Changing a nanobody against a regulator of ribonuclease activity B domain-containing protein

The starting design was a 122-residue nanobody (VHH) seated against strands and loops of a regulator of ribonuclease activity B domain-containing protein from Hyphomicrobiales. All structures and binding effects here were computed, and none was checked by experiment.

Target, possibly one domain of the protein: MLRRLFPLCMAFVSSVMPVVGSTAMSNDFEKNEEVRQILRKQGDDSRTARVVQHYAYFQTSEARDLYRDFLFARGYKVDRESHQDPYFNPWGIVFSKVQVPNDIDVETEELDINAAKFGGEYDGWESGIVRSP

Starting nanobody: QVQLVESGGGSAQPGGSLRLSCAVSGSISGILAMGWFRQAPGKQRELVARIRSLSGKKNYADSVKGRFTISRDNGWNTVYLQSNSLKPEDSAVYYCNVLDDDLSTLTVYEYWGQGTQVTVSS

Modelled complex:
Amino acid sequence: MLRRLFPLCMAFVSSVMPVVGSTAMSNDFEKNEEVRQILRKQGDDSRTARVVQHYAYFQTSEARDLYRDFLFARGYKVDRESHQDPYFNPWGIVFSKVQVPNDIDVETEELDINAAKFGGEYDGWESGIVRSP
Amino acid sequence: QVQLVESGGGSAQPGGSLRLSCAVSGSISGILAMGWFRQAPGKQRELVARIRSLSGKKNYADSVKGRFTISRDNGWNTVYLQSNSLKPEDSAVYYCNVLDDDLSTLTVYEYWGQGTQVTVSS
Repeated sequence: MLRRLFPLCMAFVSSVMPVVGSTAMSNDFEKNEEVRQILRKQGDDSRTARVVQHYAYFQTSEARDLYRDFLFARGYKVDRESHQDPYFNPWGIVFSKVQVPNDIDVETEELDINAAKFGGEYDGWESGIVRSP
Repeated sequence: QVQLVESGGGSAQPGGSLRLSCAVSGSISGILAMGWFRQAPGKQRELVARIRSLSGKKNYADSVKGRFTISRDNGWNTVYLQSNSLKPEDSAVYYCNVLDDDLSTLTVYEYWGQGTQVTVSS
């Protein structure tokens, strides 16, 4: 739902040549903070638990299956699997857990590292708005 | 109704450059990715470059790495392909593609442009 209204949070990607010690080392935290700031502008301070949806993509269905096993071990629910030929990393998985966006950075780093271990990519997360009283 | 309109194609000499644009309009639910594909006569359509919406991660076909760059505007209304160091084998019709995902319906919609011709003289 929020994905339809927040293309701008997806716009901040480093596209430059490799630079040692550059913005690439901070991208996951910085991207998470951008999403949290968007939530805050909508009255959501990111401190309330809610369902958070995550996205990852893999080169083969076998790699995605290994990642799914990792996700179950971490308490995630798989919401959807997809296959969109002929895209790079065409085997997609959407998964969710009740999480607090303010406290999510360690978990998203783990999701990213493990997706890369299976030759895939972690794409990020989104959530509905939970307004603070 | 989603519409994709490519522009910026044309003729180039070997070593030249072209910048392709794809204007996206209409009602889009949730962009997963935008991409550029190409098809030369007698060949299958192939993925040239793709950018993921949430992460902004980019991927390229091996044949264009270091020469082509995919990008987009801040609003995701336009996706670009900067095509440098062009070779005769880059000659093809280039198509823009958008993957639109609606988790409420579990449907991924693929939208395609009409194509724009790129011709690199031999």

Numbering is sequential along each chain, with no antibody scheme. The nanobody's CDR2 lay along target E121 to G124, its CDR1 touched target Y55, and framework and CDR residues gathered around target Y87 and F88. Each mutant was made from the parent sequence, meaning the best design so far, and compared with it.

1. K57W changed a CDR2 lysine that formed a salt bridge with target D112 and a hydrogen bond to the backbone of target Y122. The modeled interface afterward was plausibly far less stable, and the change was dropped. The nanobody could not be placed reliably. Tryptophan is bulky and uncharged, so it probably could not replace lysine's polar contacts.

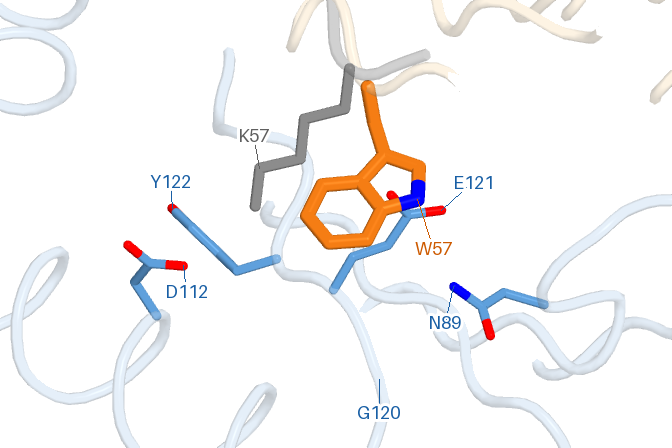
K57W laid onto the parent's pose near target D112, E121 and Y122, with the old side chain gray, the new one orange and target residues blue. Only one of the repeated predictions is pictured each time, with dashes for its possible hydrogen bonds; a bond that most other predictions lack is treated as absent in the text.

2. N97L+L99Y altered CDR3, where N97 hydrogen-bonded to target Y87 and L99 rested against target Q84 and Y87. With this pair, predicted binding weakened sharply, so the parent sequence stayed. No dependable binding geometry emerged. Losing the hydrogen bond or crowding Y87 could explain it, but the two effects were not separated.

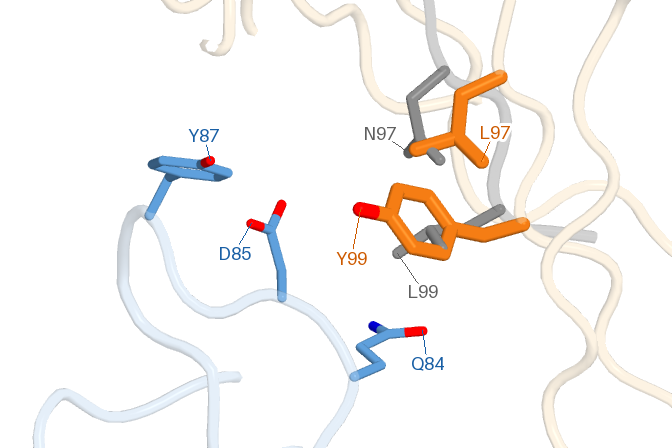
N97L+L99Y beside target Q84, D85 and Y87.

3. L32P+D101V replaced a CDR1 leucine touching target Y55 and a CDR3 aspartate salt-bridged to target R3 and R80. The computed verdict on binding was strongly unfavorable, and both changes were discarded. The nanobody's position became uncertain. Proline may have distorted CDR1, and valine cannot form salt bridges, so either could have contributed.

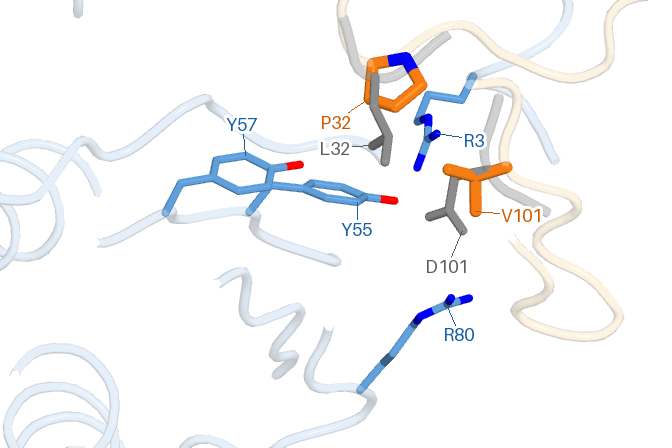
L32P+D101V laid onto the parent's pose, with target R3, Y55 and R80.

4. E110S shortened a CDR3 glutamate that only grazed target Q84 and D85. When it was modeled, the complex was destabilized, and the change was not kept. Serine made no consistent target contact, and the nanobody shifted. Such faint original contacts do not readily explain the loss.

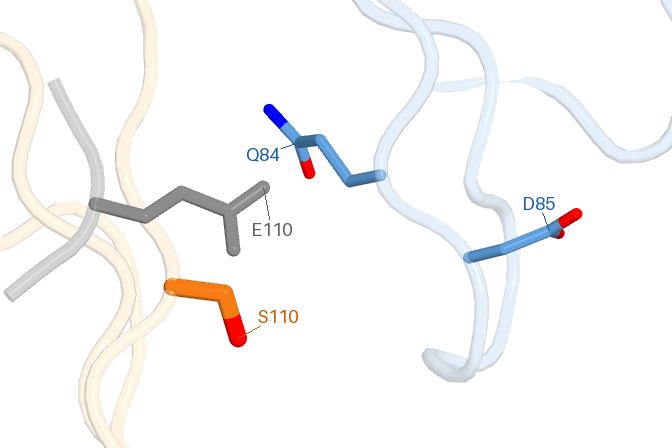
E110S near target Q84 and D85.

5. L54V trimmed a CDR2 leucine nestled against target M10, Y55, D123 and G124. The resulting interface was predicted to be much less stable, so leucine stayed. The mutant had no convincing placement. Valine is also hydrophobic, but it is shorter and branches next to the backbone, which probably suited this patch poorly.

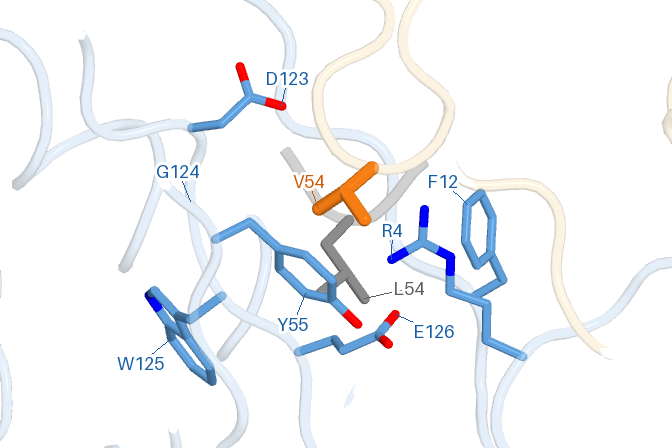
L54V with target Y55, D123, G124 and W125.

6. N59G removed a CDR2 side chain that leaned on target F88. With this change, predicted binding held about steady, and the parent sequence was retained. Glycine only brushed F88, and the nanobody moved, suggesting that the asparagine contact was dispensable.

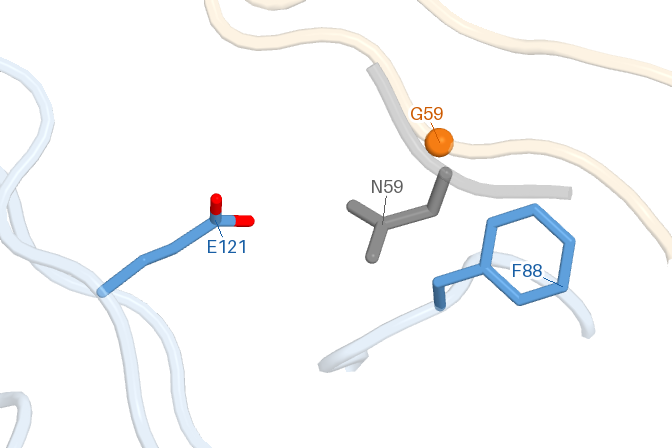
N59G beside target F88 and E121.

7. S53W+L54V paired the same leucine trim with a tryptophan at the adjacent CDR2 position, where serine had scarcely reached target D123. The modeled verdict was heavily unfavorable, and the pair was rejected. No trustworthy arrangement of the complex was found. Since L54V had been very damaging alone, this said little about S53W.

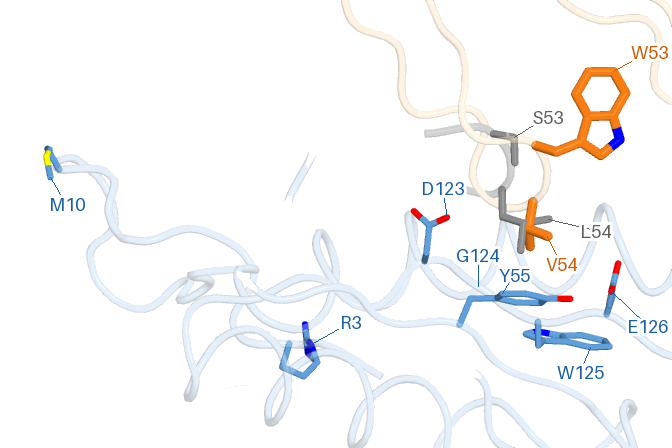
S53W+L54V near target M10, Y55, D123 and G124.

8. R52L replaced a CDR2 arginine that lay against target Y57 and D123, hydrogen-bonded to the backbone of target F88 and N89, and salt-bridged to target E121. When it was modeled, the complex was stabilized, and this mutant became the parent sequence. Leucine fitted against target Y57, E121 and D123. Binder L54 gained a backbone hydrogen bond to D123, and binder K57 settled against E121. A compact side chain may have let CDR2 sit more snugly while avoiding the cost of stripping water from arginine.

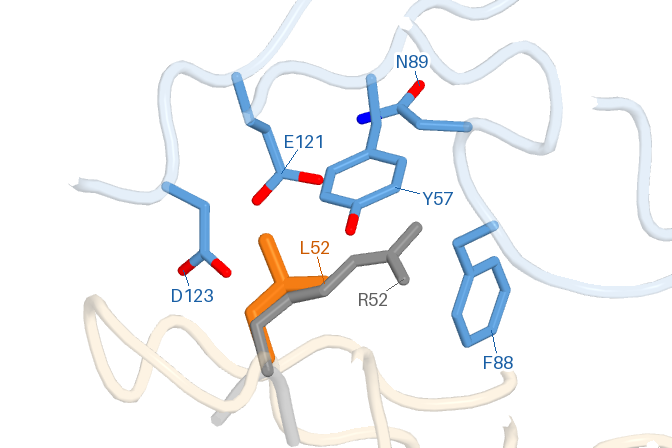
R52L among target Y57, F88, N89, E121 and D123.

9. N59L put leucine in place of the CDR2 asparagine resting on target F88. The computed interface was plausibly far less stable, and the change was dropped. The nanobody no longer had a well-defined position. Because glycine had been tolerated, albeit before R52L, leucine's shape or hydrophobicity seemed a likelier cause than loss of the amide.

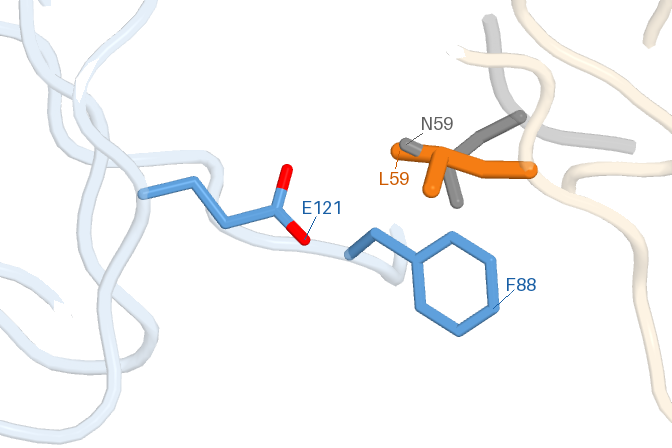
N59L beside target F88 and E121.

10. I28A+G35H changed CDR1, where I28 had no consistent target contact and G35 only just reached target Y87. With the pair, predicted binding improved greatly, and both joined R52L in the parent sequence. A28 stayed clear of the target, while H35 pressed against Y87. As the nanobody shifted, its E110 came against Y87 and hydrogen-bonded to it, and its L106 backbone hydrogen-bonded to target R80. Binder A33 and R50 lost their packing with Y87, as did binder F37 with target P86. Histidine plausibly filled space beside the tyrosine, although I28A may also have contributed.

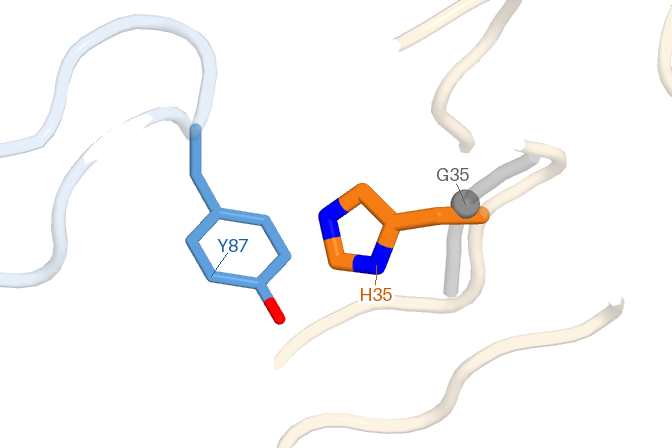
G35H next to target Y87.

11. I31G+D101Y replaced a CDR1 isoleucine touching target L8 and the CDR3 aspartate salt-bridged to target R80. The predicted verdict on binding was unfavorable, and neither was kept. In the shifted complex, G31 grazed target Y55, Y101 met target Y57, and the binder's D102 backbone hydrogen-bonded to R80. Packing was lost between binder L32 and target Y55, and between binder E110 and target Y87. The new contacts apparently did not repay the lost salt bridge and packing, though neither change was tested alone.

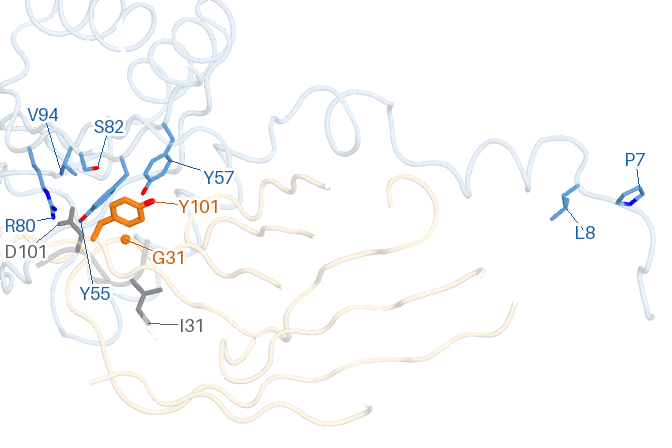
I31G+D101Y with target L8, Y55, Y57 and R80.

12. H35F swapped the CDR1 histidine lying against target Y87 for phenylalanine. When it was modeled, the complex was strongly destabilized, so histidine stayed. Phenylalanine still touched Y87, and binder L99 gained contact with target Q84, so the contacts do not explain the drop. The site may prefer a smaller, polar ring.

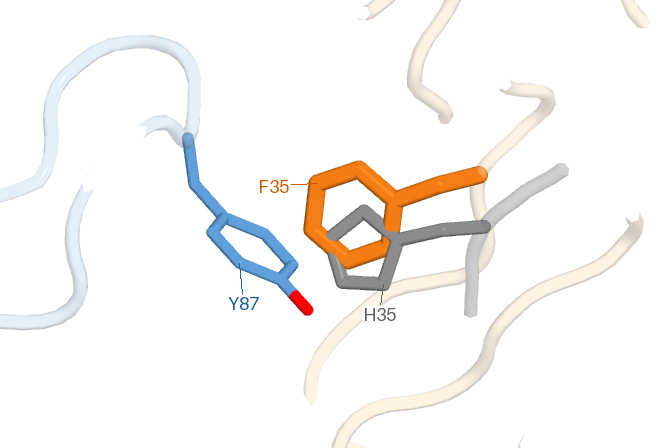
H35F next to target Y87.

13. S55T added a methyl group to a CDR2 serine that hydrogen-bonded to target D123 through both backbone and side chain. The interface afterward was expected to be much less stable, and serine was retained. Threonine kept the same contacts, but the nanobody moved and its K57 no longer rested on target E121. The extra branch may have disturbed the seating of CDR2, though the contacts hardly account for so large a loss.

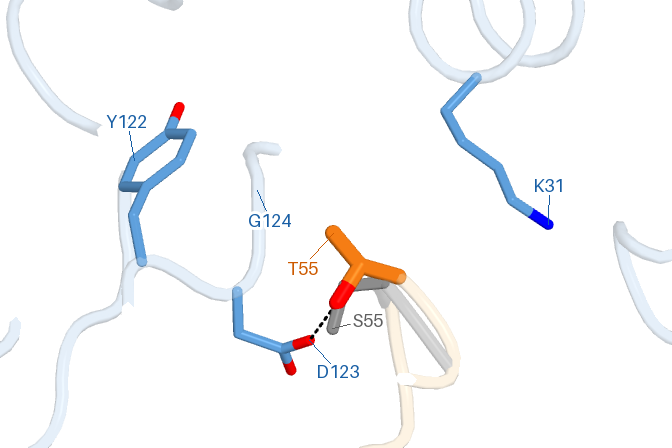
S55T with target K31, Y122, D123 and G124.

14. L99W enlarged a CDR3 leucine in contact with target Y87. With tryptophan there, modeled binding held roughly steady, and the parent sequence stayed. W99 reached target Y57, Q84 and Y87, and the repositioned nanobody's I31 met target L2. However, binder L106 lost its hydrogen bond to target R80, and binder V108 came away from target Q84. The gains and losses probably offset each other.

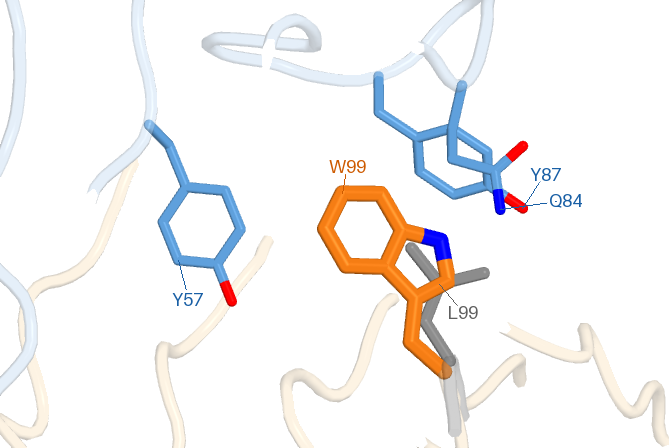
L99W among target Y57, Q84 and Y87.

15. G30Q+T107Q changed a CDR1 glycine with no lasting target contact and a CDR3 threonine that skimmed target R80. The computed verdict was about neutral, and the pair was not carried forward. The nanobody shifted, with Q30 against target Y55 and Q107 making no regular contact. Both positions seemed peripheral.

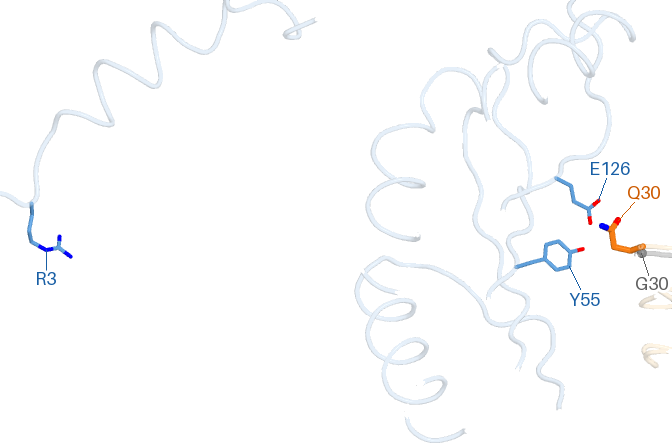
G30Q near target R3, Y55 and E126.

The best design overall was I28A+G35H+R52L. It was predicted to bind far better than the starting nanobody, and its interface was modeled with confidence.

Final nanobody: QVQLVESGGGSAQPGGSLRLSCAVSGSASGILAMHWFRQAPGKQRELVARILSLSGKKNYADSVKGRFTISRDNGWNTVYLQSNSLKPEDSAVYYCNVLDDDLSTLTVYEYWGQGTQVTVSS

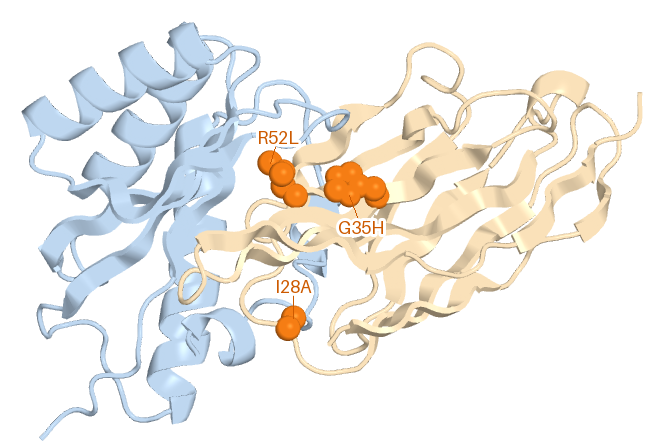
The whole final complex, with the target pale blue, the nanobody pale orange and the side chains of I28A+G35H+R52L as orange spheres.

Along target E121 to W125, the predictions favored a closely fitted CDR2. That meant leucines at binder positions 52 and 54, a small serine at 55 hydrogen-bonding to target D123, and a positive lysine at 57 reaching target D112. Around target Y87, they favored a mixed pocket of hydrophobic binder residues F37, L47 and L99 and polar H35, N97 and E110, with the caveat that H35 arrived together with A28. The best design also kept its I31 and L32 against target L8 and Y55, and its acidic D101 paired with target R80, although these positions were only changed in pairs.

The changes to avoid, by these predictions, were beta-branched residues at binder positions 54 and 55, tryptophan at 57, leucine at 59, phenylalanine at 35 and serine at 110. Extra bulk at 99 brought no net gain. Precise shape and well-placed polar groups appeared to matter more to this target than larger side chains.